# Mutating a minibinder against the DRP1E GED domain

A tyrosine stands on a helix of the target, followed over the next turns by an arginine and a lysine. That target is the GED domain of phragmoplastin DRP1E from Arabidopsis thaliana, and the binder is a 93-residue helical miniprotein. All structures and binding effects here are computed, not measured.

Target sequence: FRRIASNVSAYVNMVSDTLRNTIPKACVYCQVRQAKLALLNYFYSQISKREGKQLGQLLDEDPALMDRRLECAKRLELYKKARDEIDAVAWVR

Starting binder: SGGDEDDEEEKEKLKKKIRRTIRVIDRVLKEKKEENKEIDEGIEELEDAKEGDNEEIDSIIEELENHIEDANEENARLNFMKRGLQKSLKELS

Folding the sequences together gives this model.
Amino acid sequence: FRRIASNVSAYVNMVSDTLRNTIPKACVYCQVRQAKLALLNYFYSQISKREGKQLGQLLDEDPALMDRRLECAKRLELYKKARDEIDAVAWVR
Amino acid sequence: SGGDEDDEEEKEKLKKKIRRTIRVIDRVLKEKKEENKEIDEGIEELEDAKEGDNEEIDSIIEELENHIEDANEENARLNFMKRGLQKSLKELS
Repeated sequence: FRRIASNVSAYVNMVSDTLRNTIPKACVYCQVRQAKLALLNYFYSQISKREGKQLGQLLDEDPALMDRRLECAKRLELYKKARDEIDAVAWVR
Repeated sequence: SGGDEDDEEEKEKLKKKIRRTIRVIDRVLKEKKEENKEIDEGIEELEDAKEGDNEEIDSIIEELENHIEDANEENARLNFMKRGLQKSLKELS
């Protein structure tokens, strides 16, 4: 019986260590958003160069981009909380 | 004598540790699944915006596809570990 508990405890420790290394260190969701912004700026630059017009003012004033940046910050915070919780599990002896 | 009561207390502590670890796994899985959905949508938007061959857009798409592949492999590992923890929890019951 104590042998079963010992084996399970060792497994939990191994899972905790693996999970700590698996939790993302950066928010990929934010990277996707930044890539989309960079691409829009690139396309605007190419269009502006060909037509000589400035379309960027319409894109710069989009309030949805501000909301998405807030969402990225919240997701990163959730990942940080997940890492903190698994670290707390690892410190319980 | 008192060793049996100490074994039950230690067993419940281990169960609590397992449940906490499963909760962390579930949270990370949920966030990574939502990230993959956003990345898939981002790839579709980039492909729709592409006008013929574009090395810069193709490079971004490839990088995003690699993120999805890595996330899928990590999610499979997380699910495997979760199933192992659930089995251990049942064995302790």

Each round mutates the template, the best design so far, and is judged against it.

## Round 1: I18M+H67Y+R77N

I18M+H67Y+R77N is predicted to be unfavorable for binding. Binder position 18 lies in helix 1, and 67 and 77 in helix 2. Neither design can be placed reliably on the target, so contacts cannot explain the decline. The start remains the template.

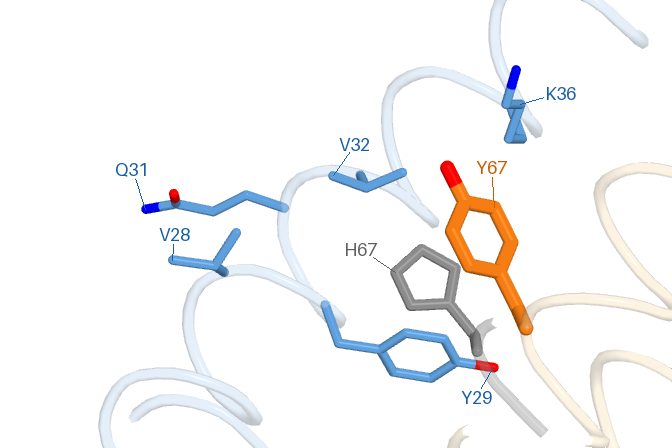
H67Y is shown with the old side chain in gray, the new in orange, and target V28, Y29, Q31, V32 and K36 in blue. The close-ups each come from a single predicted structure, whose polar contacts are dashed; a bond that most other predictions lack is treated as absent in the text.

## Round 2: D70E

Per the model, D70E probably does not alter affinity for the target. It lengthens a helix 2 side chain while keeping its charge. The binder's placement stays uncertain, and the mutation is dropped.

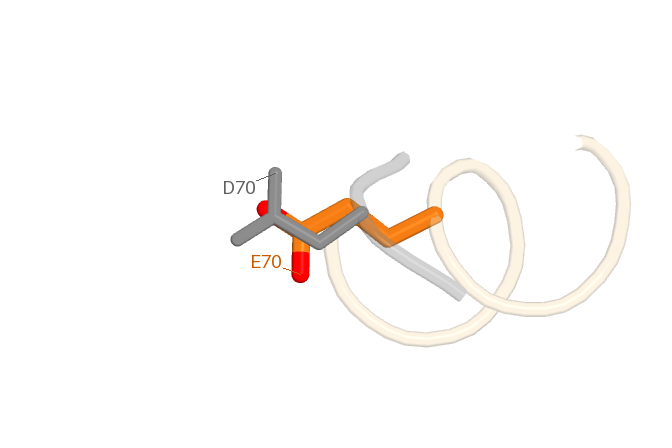
D70E is shown with no target residue near enough to draw.

## Round 3: E74D+R77K+M81P

E74D+R77K+M81P greatly strengthens predicted binding to the target. A defined complex now appears, with all three helix 2 residues at the interface. D74 rests on target T18, hydrogen-bonds to T22 and forms a salt bridge with K25. Binder K77 also meets T18, while P81 lies against target Y11, M14 and V15.

Proline usually strains a helix, but its compact ring may suit this nonpolar patch. No single mutation can take the credit, and all three enter the template.

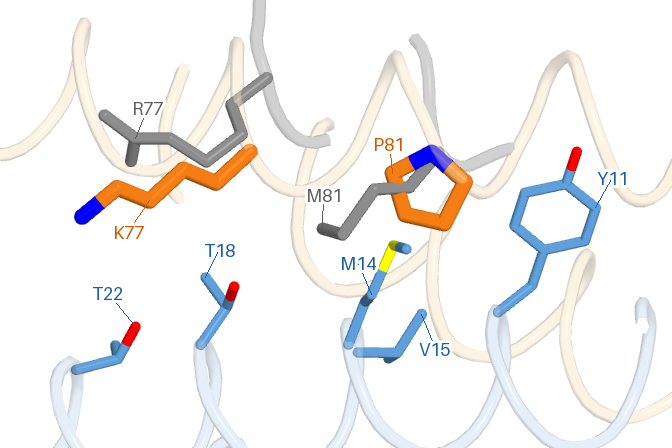
M81P and R77K appear with target Y11, M14, V15, T18 and T22.

## Round 4: G42D+L64F+P81A

In the model, G42D+L64F+P81A likely favors complex formation. In helix 1, G42 only grazes target K36, whereas D42 forms salt bridges with R33, K36 and R68 and hydrogen-bonds to Y29. A carboxylate is a natural partner for such a basic cluster. In helix 2, F64 keeps leucine's contacts with target Y29 and V32 and extends to R33 and K36.

A81 touches only target Y11, though alanine suits a helix better than proline. Binder D74 loses its hydrogen bond, and K77 leaves target T18. This variant becomes the template.

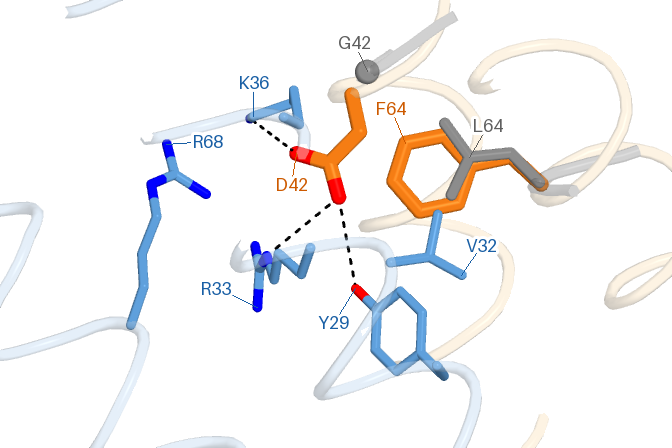
L64F and G42D appear with target Y29, V32, R33, K36 and R68.

## Round 5: K13R+A49E+A81P

Introduce K13R+A49E+A81P and you get no real shift in predicted binding. In helix 1, two marginal positions engage: R13 hydrogen-bonds to the backbone of target R93, and E49 to target Y44. P81 recovers target M14 and V15. Losses elsewhere, including the bond from binder D42 to target Y29, may offset these gains. The template stays.

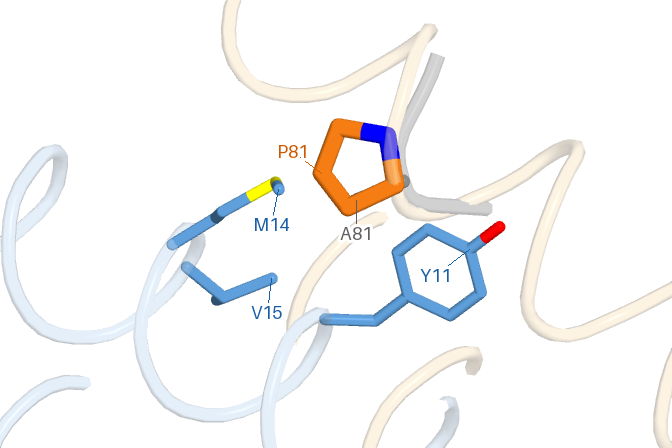
A81P is shown beside target Y11, M14 and V15.

## Round 6: H67W+A81V+L85V

H67W+A81V+L85V is computed to be neutral for binding. Along helix 2, W67 trades target Y29 for V28, V81 adds target M14, and the shorter V85 gives up target V8. Packing seems merely redistributed, and nothing is carried forward.

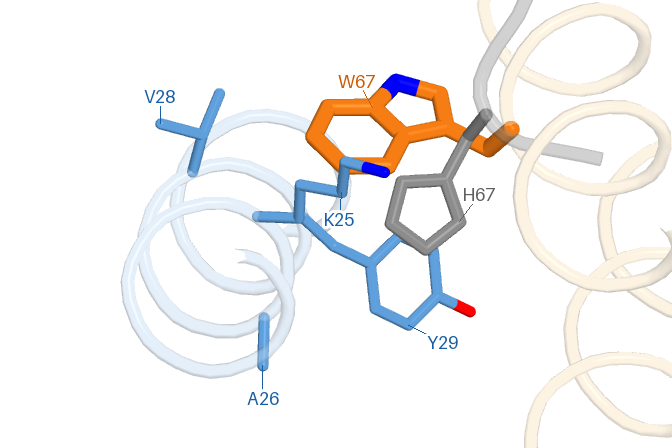
H67W is shown beside target K25, A26, V28 and Y29.

## Round 7: K17A

Per the model, K17A probably leaves affinity as it is. Trimming this helix 1 lysine removes a positive charge near target R93, but also its packing against V89 and its hydrogen bond to the V92 backbone. Alanine simply touches V92. Relief from repulsion may balance the lost interactions, and the template keeps lysine.

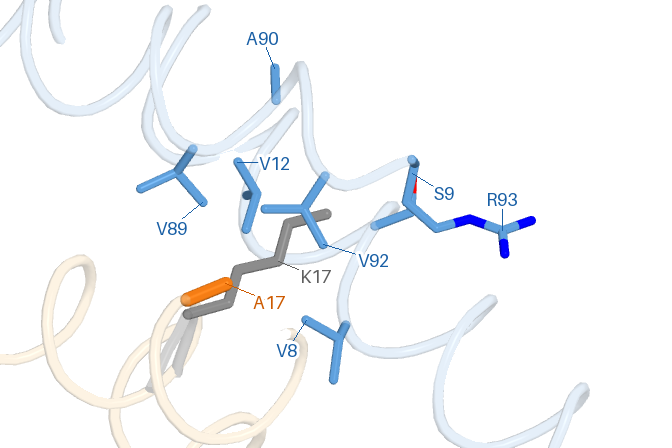
K17A appears with target residues including V89, V92 and R93.

## Round 8: K13W+A81V+E91M

K13W+A81V+E91M leaves modelled binding essentially unchanged. W13 lies against target V92 and R93, V81 again reaches target M14, and M91, late in helix 2, settles on target I4, which glutamate only brushes. Much of this extra packing involves the target's chain ends, where it may count for little. The template holds.

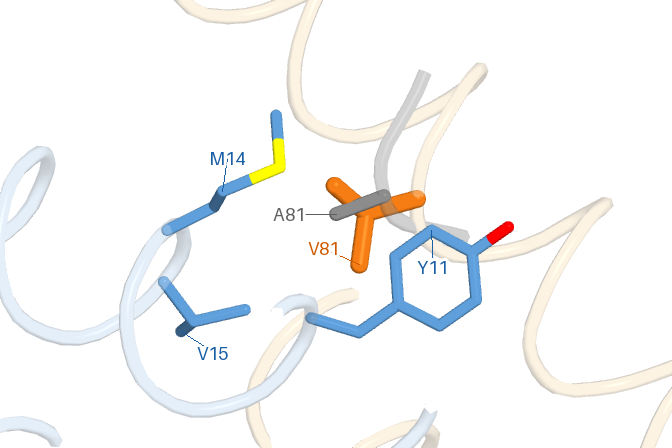
A81V is shown beside target Y11, M14 and V15.

## Round 9: E31Q+F64L+A81P

E31Q+F64L+A81P likely leaves predicted complex formation unaffected. In helix 1, Q31 replaces a salt bridge to target R75 with hydrogen bonds and still rests against R75, L78 and Y79. Binder L64 withdraws from target R33 and K36, while P81 regains its wider footprint.

The template stays. Unless the effects cancel, neither the charge at binder position 31 nor the ring at 64 appears essential.

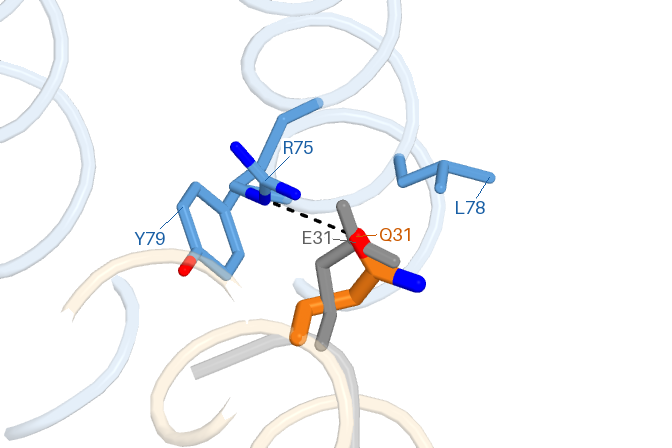
E31Q appears with target R75, L78 and Y79.

## Round 10: R27Y

Introduce R27Y and computed binding hardly moves. This helix 1 position exchanges a salt bridge with target E85 for packing against L78 and A82. The trade seems roughly even, and arginine is retained.

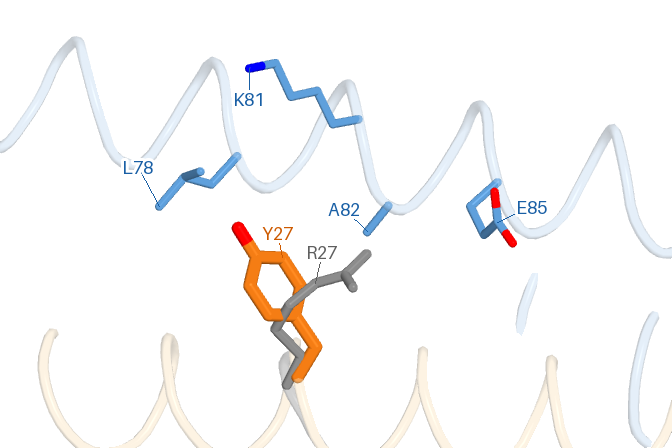
R27Y is shown beside target L78, K81, A82 and E85.

## Round 11: K32L+N54S+E69D

K32L+N54S+E69D is expected to be neutral for binding. In helix 1, L32 keeps target Y79 but loses T22. Binder loop position 54 only skims target F43 either way, and helix 2 position 69 has no lasting contact, which may explain their tolerance. None is kept.

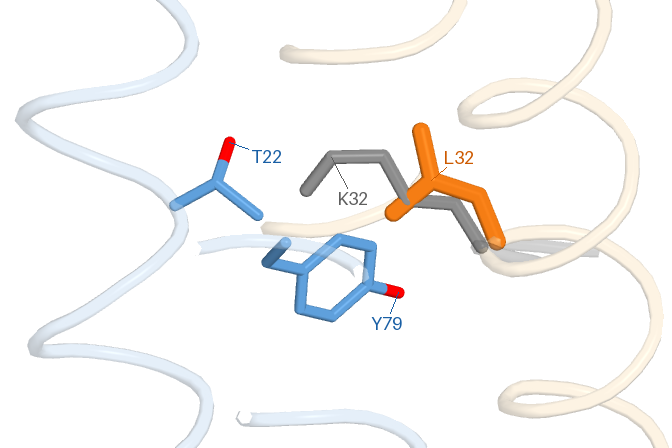
K32L appears with target T22 and Y79.

## Round 12: E35I+D42N+E63V

Per the model, E35I+D42N+E63V probably lowers affinity sharply. Packing at the mutated positions survives: I35 in helix 1 adds target Y79 to Y29 and R75, and V63 in helix 2 still meets target V32. Binder N42, however, holds only target K36, and the salt bridges to R33, K36 and R68 disappear.

Asparagine resembles aspartate in shape, so lost charge is a plausible cause. Three acids go at once, though, and the share due to D42N is uncertain. The template is unchanged.

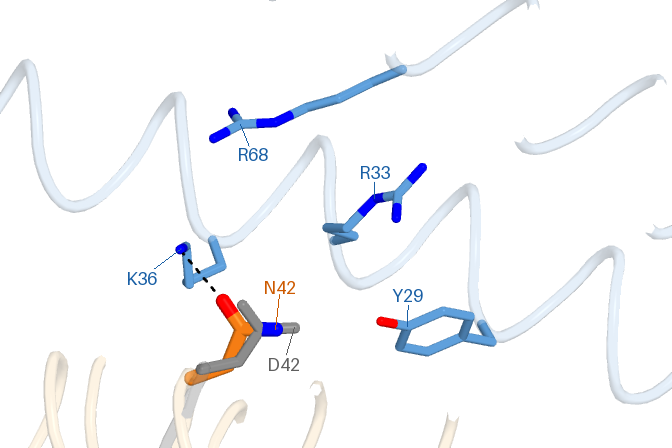
D42N is shown beside target Y29, R33, K36 and R68.

## Round 13: E31L

E31L slightly strengthens predicted binding. Leucine forfeits the salt bridge to target R75 but still lies against R75, L78 and Y79. Since glutamate and glutamine cover the same residues, this spot may mainly reward packing, which a nonpolar side chain supplies at less cost in shedding water.

Nearby, binder K32 and E35 gain hydrogen bonds to target T22 and Y79 respectively, while binder V24 and V28 lose some packing. E31L joins the template.

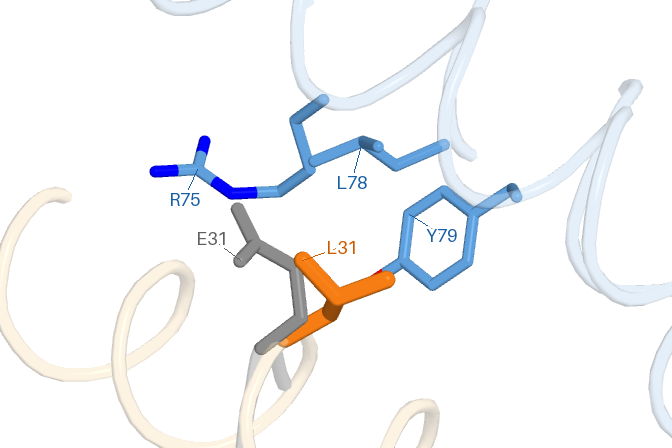
E31L appears with target R75, L78 and Y79.

## Round 14: K32H+A49E+E91Q

By prediction, K32H+A49E+E91Q likely disfavors complex formation. H32 keeps target Y79 but loses both packing and the hydrogen bond at T22. Binder E49 engages target L40 and Y44, and Q91 meets target F1, while binder F80 and L92 lose target Y11 and F1 respectively.

Both A49E and the loss of T22 also occur in neutral rounds on the previous template, so the contacts do not settle the cause. The mutations are set aside.

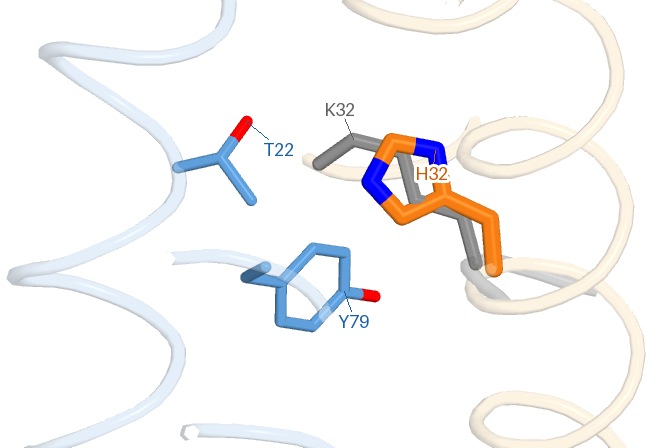
K32H is shown beside target T22 and Y79.

## The best design: E31L+G42D+L64F+E74D+R77K+M81A

The round 13 variant ranks highest. It has a confidently modelled interface and is predicted to bind far better than the start.

Final binder: SGGDEDDEEEKEKLKKKIRRTIRVIDRVLKLKKEENKEIDEDIEELEDAKEGDNEEIDSIIEEFENHIEDANEDNAKLNFAKRGLQKSLKELS

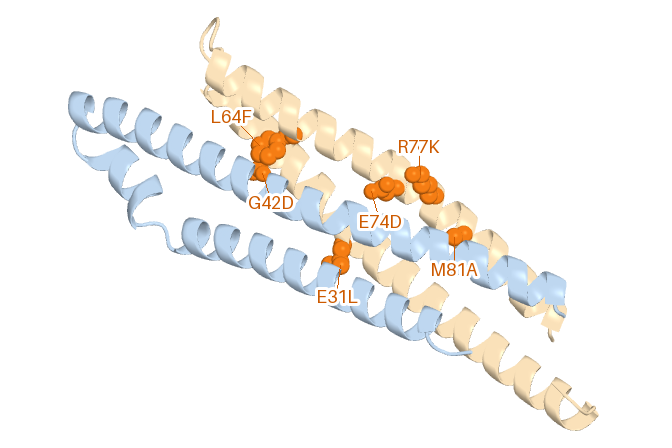
The whole final complex shows the target in pale blue, the binder in pale orange, and side chains that differ from the start as orange spheres.

## What this target wants

The predictions favor an acid at binder position 42, facing target R33, K36 and R68, with binder E38 and E45 forming further salt bridges nearby. They mildly prefer leucine at 31, against target R75, L78 and Y79, and accept phenylalanine or leucine at 64, over target Y29 and V32.

Farther along helix 2, the favored designs combine D74 and K77 with a compact nonpolar residue at 81 (alanine, proline or valine) against target Y11, although these contributions are not separated. Binder L14, I18, L85 and L92 add hydrophobic packing near the target's N-terminus.

The modelled results argue most strongly against stripping the acids from binder positions 35, 42 and 63 together. They also disfavor K32H+A49E+E91Q and show no clear reward for extra bulk at the edges of the interface.